# Reading a nanobody interface, mutation by mutation

The starting design is a nanobody that sits against a helical face and a neighbouring loop of a DUF3717 domain-containing protein from Burkholderiaceae. All structures and binding effects here are computed predictions, not experimental findings.

Target: MPSDTYSISELEIAINYWRERFPSRGDELALCPEASALATLYASMIVHAQQTFSFQEQNGRVRAALDAAYEVLQR

Starting nanobody: QVQLVESGGGLVQPGRSLRLSCAASGYTLSGAFIAWYRQAPGKQRELVASISGGGITAYADSVKGRFTISRDNGKNTVYLQMNSLKPEDTAVYYCNVFLWDYWGQGTQVTVSS

Numbering is sequential along each chain, not by antibody convention. The nanobody's CDR1 meets the target loop at Asp27, Glu28 and Leu29. Its Phe33, Leu47, Ile56 and Phe98 cover the target's helix from Ala39 to Val47, while its Leu99 touches the target's Ile15 and Tyr42. Every mutation is in the nanobody, and each candidate is compared with the parent, the best design so far.

## Alanine in place of Tyr27, asparagine in place of Phe33

Problem: What do these smaller CDR1 side chains do?

Solution: Predicted binding is weaker, so the parent stays. Ala27 still touches the target loop. Asn33 hydrogen-bonds to the target's Ser36 but abandons Ala39, Thr40 and Ala43. Lost packing may matter, though either mutation could be responsible.

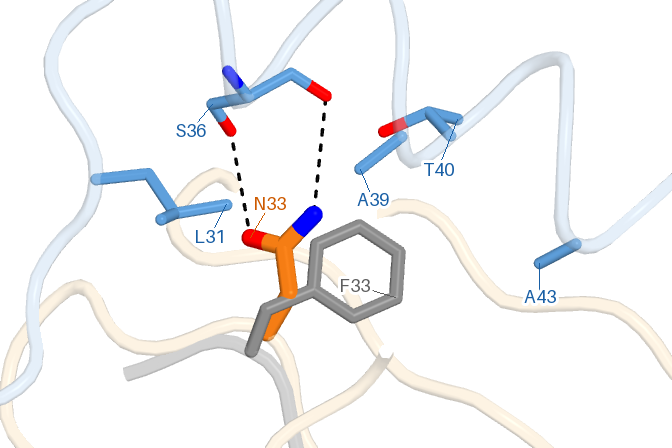
Asparagine in place of Phe33 near the target's Ser36 and Ala43, with old side chain gray, new orange and target blue. The close-ups each come from a single predicted structure, whose polar contacts are dashed; the text counts only contacts that most of the models share.

## Arginine in place of Trp100

Problem: How does a charge fare here in CDR3?

Solution: Predicted binding is stronger, and this candidate becomes the parent. Trp100 only grazes the target's Arg19, and Arg100 has no consistent partner, so the contacts leave the gain unexplained.

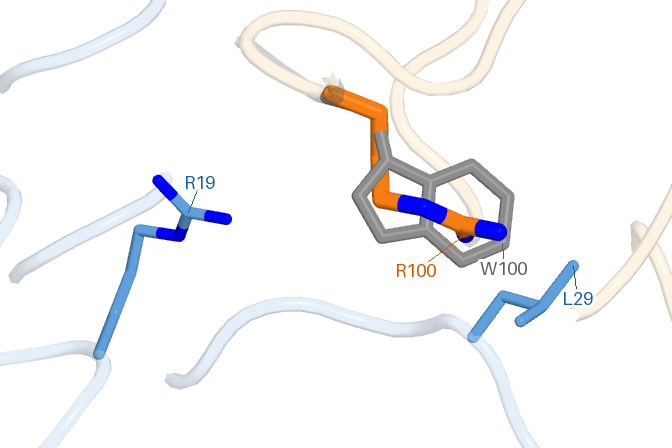
Arginine in place of Trp100, with the target's Arg19 and Leu29.

## Serine in place of Gly53

Problem: What follows from adding a small side chain in CDR2?

Solution: Predicted binding is much weaker, and the mutation is dropped. Gly53 brushes the target's Ser36, whereas Ser53 hydrogen-bonds to it. Perhaps the loop needs glycine's small size or backbone freedom.

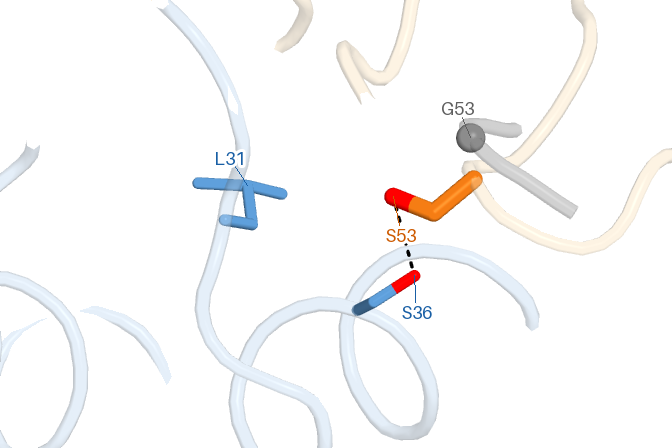
Serine in place of Gly53, with the target's Leu31 and Ser36.

## Glycine in place of Leu99

Problem: What happens without this CDR3 side chain?

Solution: The parent stays, as predicted binding is far weaker. Leu99 rests against the target's Ile15 and Tyr42; with glycine, the nanobody cannot be placed reliably. The leucine probably supplies a hydrophobic anchor.

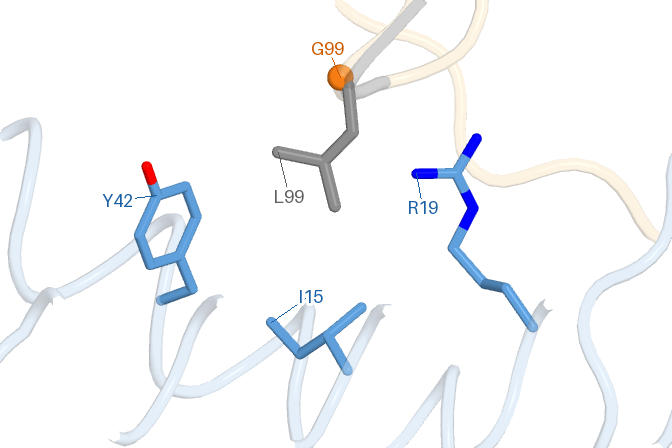
Glycine in place of Leu99, overlaid on the parent's pose, with the target's Ile15, Arg19 and Tyr42.

## Serine in place of Thr28, leucine in place of Gly53

Problem: How does trimming CDR1 while enlarging CDR2 work out?

Solution: Predicted binding is much weaker, and neither mutation is kept. In the parent, Thr28 pairs backbones with the target's Asp27 and touches Glu28; the candidate has no dependable pose. The earlier serine result makes losing Gly53 a plausible cause.

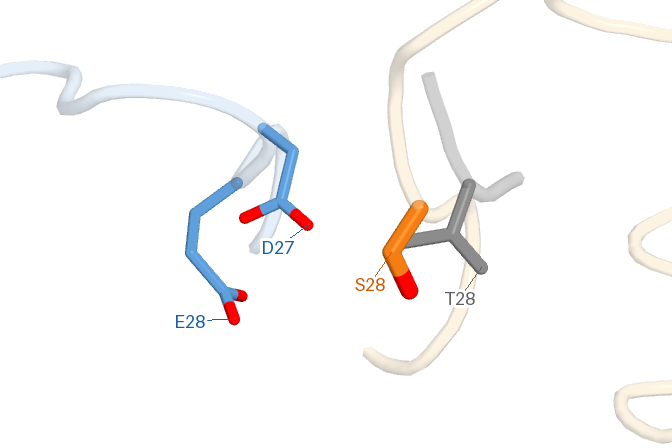
Serine in place of Thr28, with the target's Asp27 and Glu28.

## Asparagine in place of Tyr27

Problem: How does an amide compare with this CDR1 ring?

Solution: It gives weaker predicted binding and is discarded. Asn27 keeps touching the target's Asp27 and Leu29 and adds a hydrogen bond to Asp27's backbone. The shorter side chain may cover the loop less well.

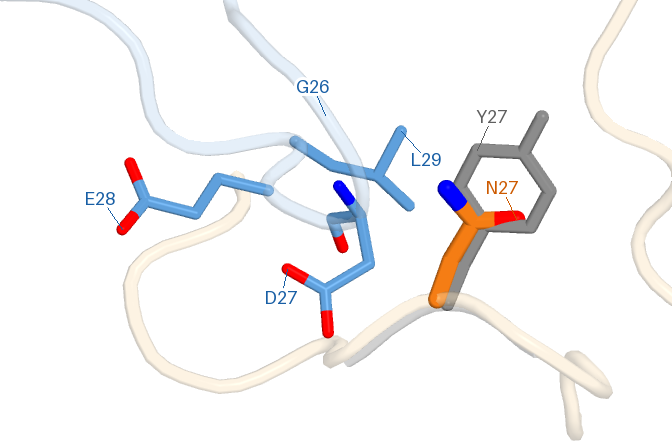
Asparagine in place of Tyr27, with target residues Gly26 to Leu29.

## Alanine in place of Gly31, histidine in place of Phe98

Problem: What does this CDR1 and CDR3 pairing do?

Solution: Predicted binding is far weaker, leaving the parent unchanged. Gly31 skims the target's Ala30 and Leu31, and Phe98 lies against Ala39, Tyr42 and Ala43; the candidate's placement is uncertain. Polar histidine may suit that nonpolar patch poorly, but its effect is not isolated.

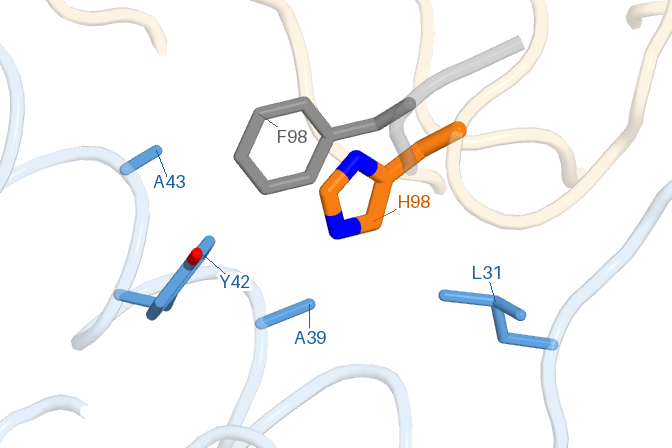
Histidine in place of Phe98, overlaid on the parent's pose, with the target's Ala39, Tyr42 and Ala43.

## Tyrosine in place of Phe33

Problem: What difference does a hydroxyl make here?

Solution: Predicted binding becomes much weaker, so phenylalanine stays. Tyr33 hydrogen-bonds to the target's Thr40 but loses Ala43, and the nanobody's Arg100 approaches the like-charged target Arg19. Accommodating the hydroxyl may shift the rigid ring unfavorably.

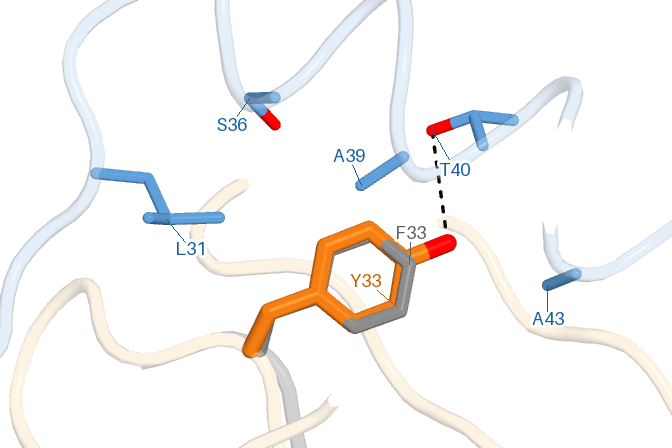
Tyrosine in place of Phe33, with the target's Ala39, Thr40 and Ala43.

## Alanine in place of Phe98

Problem: What happens when this CDR3 ring shrinks to a methyl?

Solution: With far weaker predicted binding, the candidate is set aside. Contact with the target's Ala39, Tyr42 and Ala43 gives way to an unresolved pose. This lone mutation suggests that the patch needs a large hydrophobic partner.

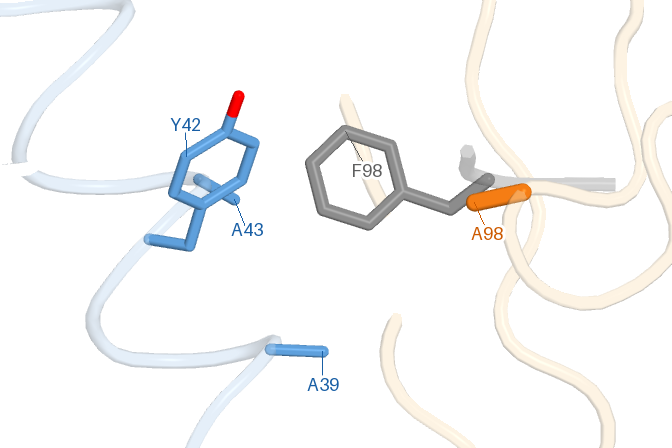
Alanine in place of Phe98, overlaid on the parent's pose, with the target's Ala39, Tyr42 and Ala43.

## Serine in place of Tyr27

Problem: How does a short hydroxyl side chain fare in CDR1?

Solution: Predicted binding is much weaker, and tyrosine remains. Ser27 hydrogen-bonds to the target's Asp27 backbone, while the nanobody's Thr28 loses the target's Glu28. As with asparagine, a new bond apparently cannot replace side-chain reach.

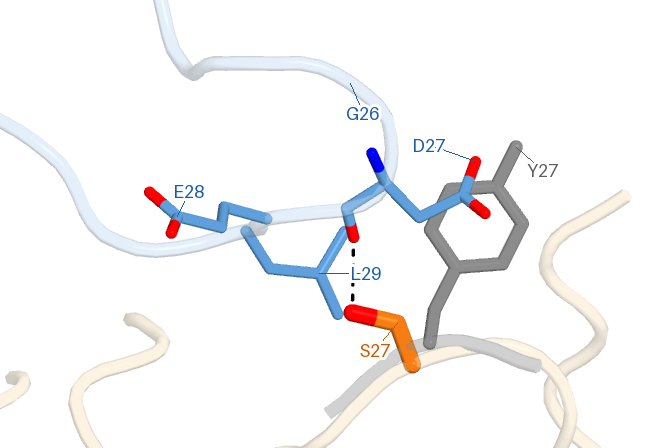
Serine in place of Tyr27, with target residues Gly26 to Leu29.

## Isoleucine in place of Thr28, valine in place of Ala32

Problem: What does a more hydrophobic CDR1 do?

Solution: The pair makes predicted binding weaker and is dropped. Val32 keeps alanine's contact with the target's Leu29, but Ile28 loses the backbone bond to Asp27. The nanobody's Leu99 also shifts from the target's Ile15 to Arg19. Disturbed loop pairing may contribute, though neither mutation is isolated.

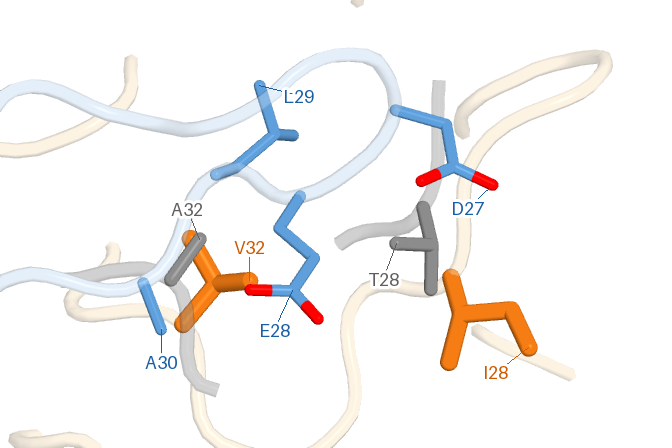
Isoleucine in place of Thr28 and valine in place of Ala32, with target residues Asp27 to Ala30.

## Lysine in place of both Tyr27 and Thr28

Problem: How do adjacent positive charges fare in CDR1?

Solution: Predicted binding is stronger, giving a new parent. Lys27 keeps the target's Asp27 and Leu29 and hydrogen-bonds to Gly26's backbone; Lys28 preserves the backbone pairing with Asp27. The nanobody's Phe98 gains the target's Ile46. Long, positive side chains plausibly suit this acidic loop, although no salt bridge appears and the lysines share the credit.

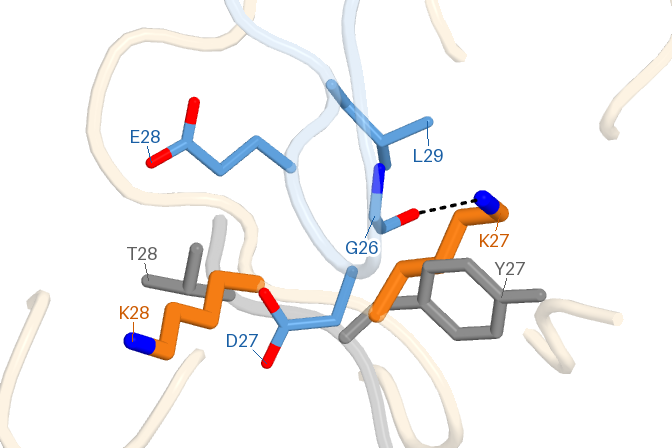
Lysine in place of Tyr27 and Thr28, with target residues Gly26 to Leu29.

## Lysine in place of Leu99

Problem: What does another lysine do in CDR3?

Solution: Leucine stays, since predicted binding is far weaker. Lys99 forms a salt bridge with the target's Glu12 and a hydrogen bond to Tyr42, but loses Ile15 and a backbone bond to Arg19. As with glycine, losing the nonpolar anchor seems costly.

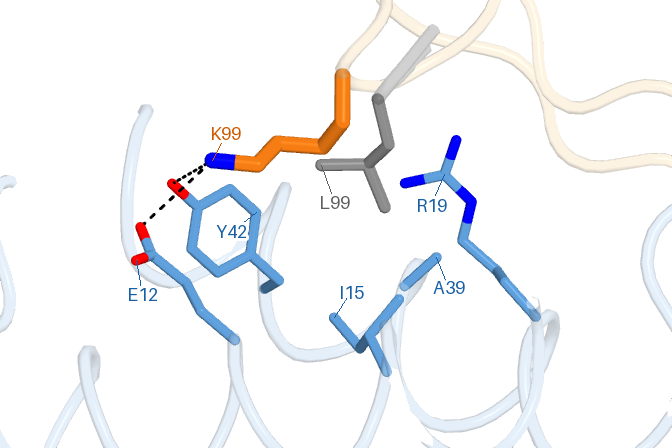
Lysine in place of Leu99, with the target's Glu12, Ile15, Arg19 and Tyr42.

## Tyrosine in place of Ser50, glutamine in place of Ala58

Problem: What comes of enlarging these CDR2 residues?

Solution: Predicted binding is much weaker, and both mutations are discarded. The originals lie at the edge of contact. Tyr50 now meets the target's Ala43 and hydrogen-bonds to the Thr40 and Ser44 backbones, while Gln58 grazes Ser44, Val47 and His48. Crowding is possible, but the contacts do not explain the loss.

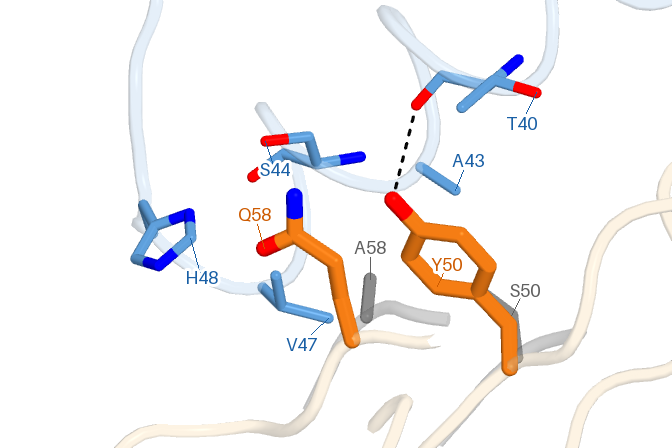
Tyrosine in place of Ser50 and glutamine in place of Ala58, with the target's Thr40, Ala43, Ser44 and Val47.

## Histidine in place of Lys28

Problem: How does histidine compare with this CDR1 lysine?

Solution: Its predicted binding is weaker, so lysine remains. Contacts with the target's Asp27 persist, though the nanobody's Phe98 loses the target's Ile46. Mostly neutral histidine may complement the acidic loop less well.

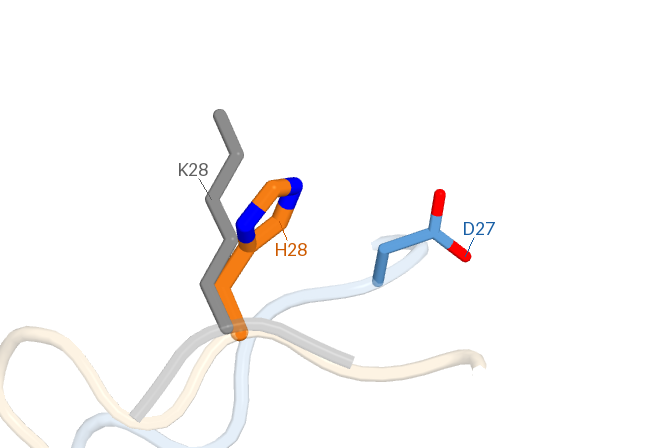
Histidine in place of Lys28, with the target's Asp27.

## Asparagine in place of Leu29

Problem: What does a polar residue do at this CDR1 position?

Solution: Predicted binding is far weaker, and the parent stands. Either residue only brushes the target's own Leu29, yet the nanobody's Lys28, Phe98 and Tyr102 all lose contacts. The leucine may support CDR1's shape from within.

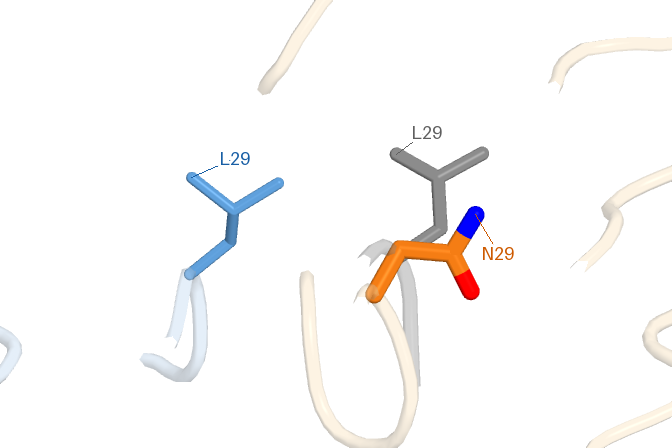
Asparagine in place of the nanobody's Leu29, with the target's Leu29.

## Arginine in place of Phe33

Problem: How does a long, charged side chain fare here?

Solution: Predicted binding is stronger, and the mutation carries forward. Arg33 gives up the target's Leu31 and Ala39, but keeps Thr40 and Ala43 and hydrogen-bonds to Thr40. The nanobody's Lys28 and Gly31 gain backbone bonds to the target's Leu29 and Leu31. Unlike rigid tyrosine, arginine may reach Thr40 while letting CDR1 settle.

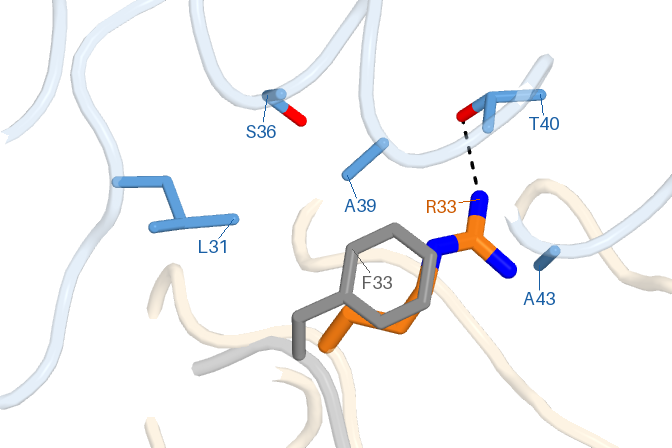
Arginine in place of Phe33, with the target's Leu31, Thr40 and Ala43.

## Asparagine in place of Arg33

Problem: What happens with a shorter polar residue here?

Solution: Much weaker predicted binding leaves arginine in position. Asn33 touches only the target's Leu31, losing Thr40 and Ala43. It seems too short to span the gap to the helix.

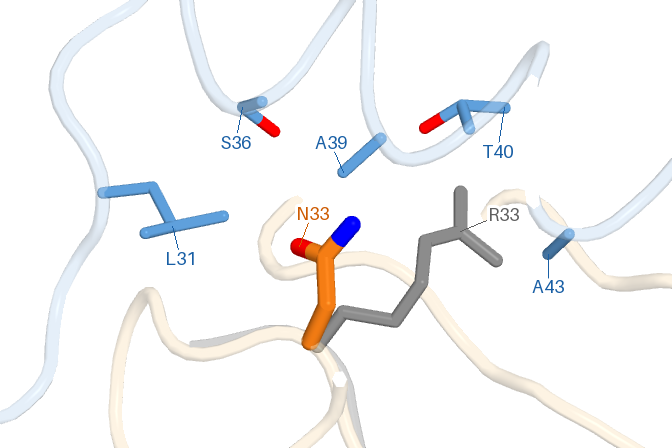
Asparagine in place of Arg33, with the target's Leu31, Thr40 and Ala43.

## Valine in place of Ala58

Problem: What does a branched side chain do here in CDR2?

Solution: Predicted binding is stronger, and valine is kept. Val58 extends alanine's contact with the target's Ala43 to Ser44 and Val47. The nanobody's Ala60 also meets Val47, while its Arg33 releases Ala43. Modest hydrophobic bulk appears to fill space along the helix.

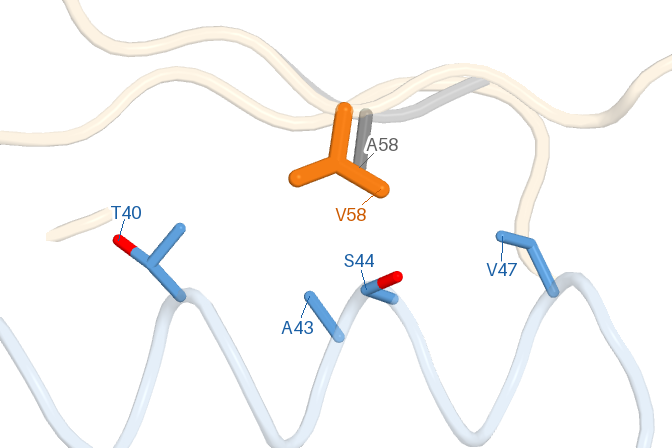
Valine in place of Ala58, with the target's Ala43, Ser44 and Val47.

## What this target wants from a binder

The best design overall carries Lys27, Lys28, Arg33, Val58 and Arg100. Its interface is modelled with confidence, and its predicted binding is much stronger than the starting design's.

Final nanobody: QVQLVESGGGLVQPGRSLRLSCAASGKKLSGARIAWYRQAPGKQRELVASISGGGITVYADSVKGRFTISRDNGKNTVYLQMNSLKPEDTAVYYCNVFLRDYWGQGTQVTVSS

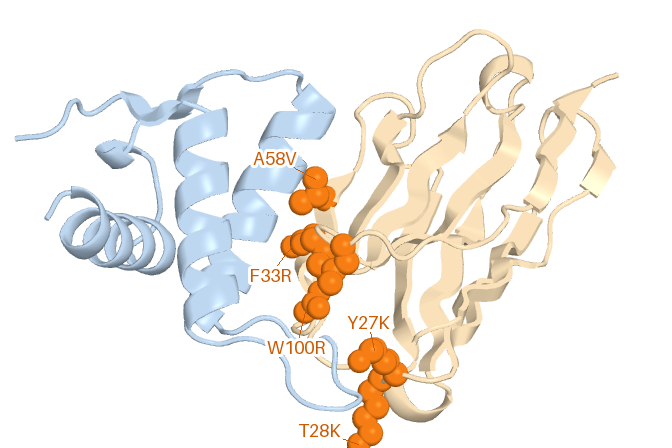
The final complex, target pale blue and nanobody pale orange, with side chains that differ from the start as orange spheres.

Against the target's helices, the predictions favor hydrophobic cover: the nanobody's Phe98 on Ala39, Tyr42, Ala43 and Ile46, its Leu99 beside Tyr42, and its Leu47 and Val58 around Ala43 and Val47. At position 33, they favor long, flexible arginine bonding to the target's Thr40.

Along the target's acidic loop, they favor lysines at nanobody positions 27 and 28, with backbone bonds from Lys28 and Gly31. The nanobody's Arg100 is also favored and ends up hydrogen-bonded to the target's Ser24, though it lies near the like-charged Arg19 and its benefit remains unexplained.

The predictions argue against short polar residues at nanobody positions 27 and 33, tyrosine at 33, and replacing its Leu29, Gly53, Phe98 or Leu99. A new hydrogen bond or salt bridge seldom appears to repay lost packing.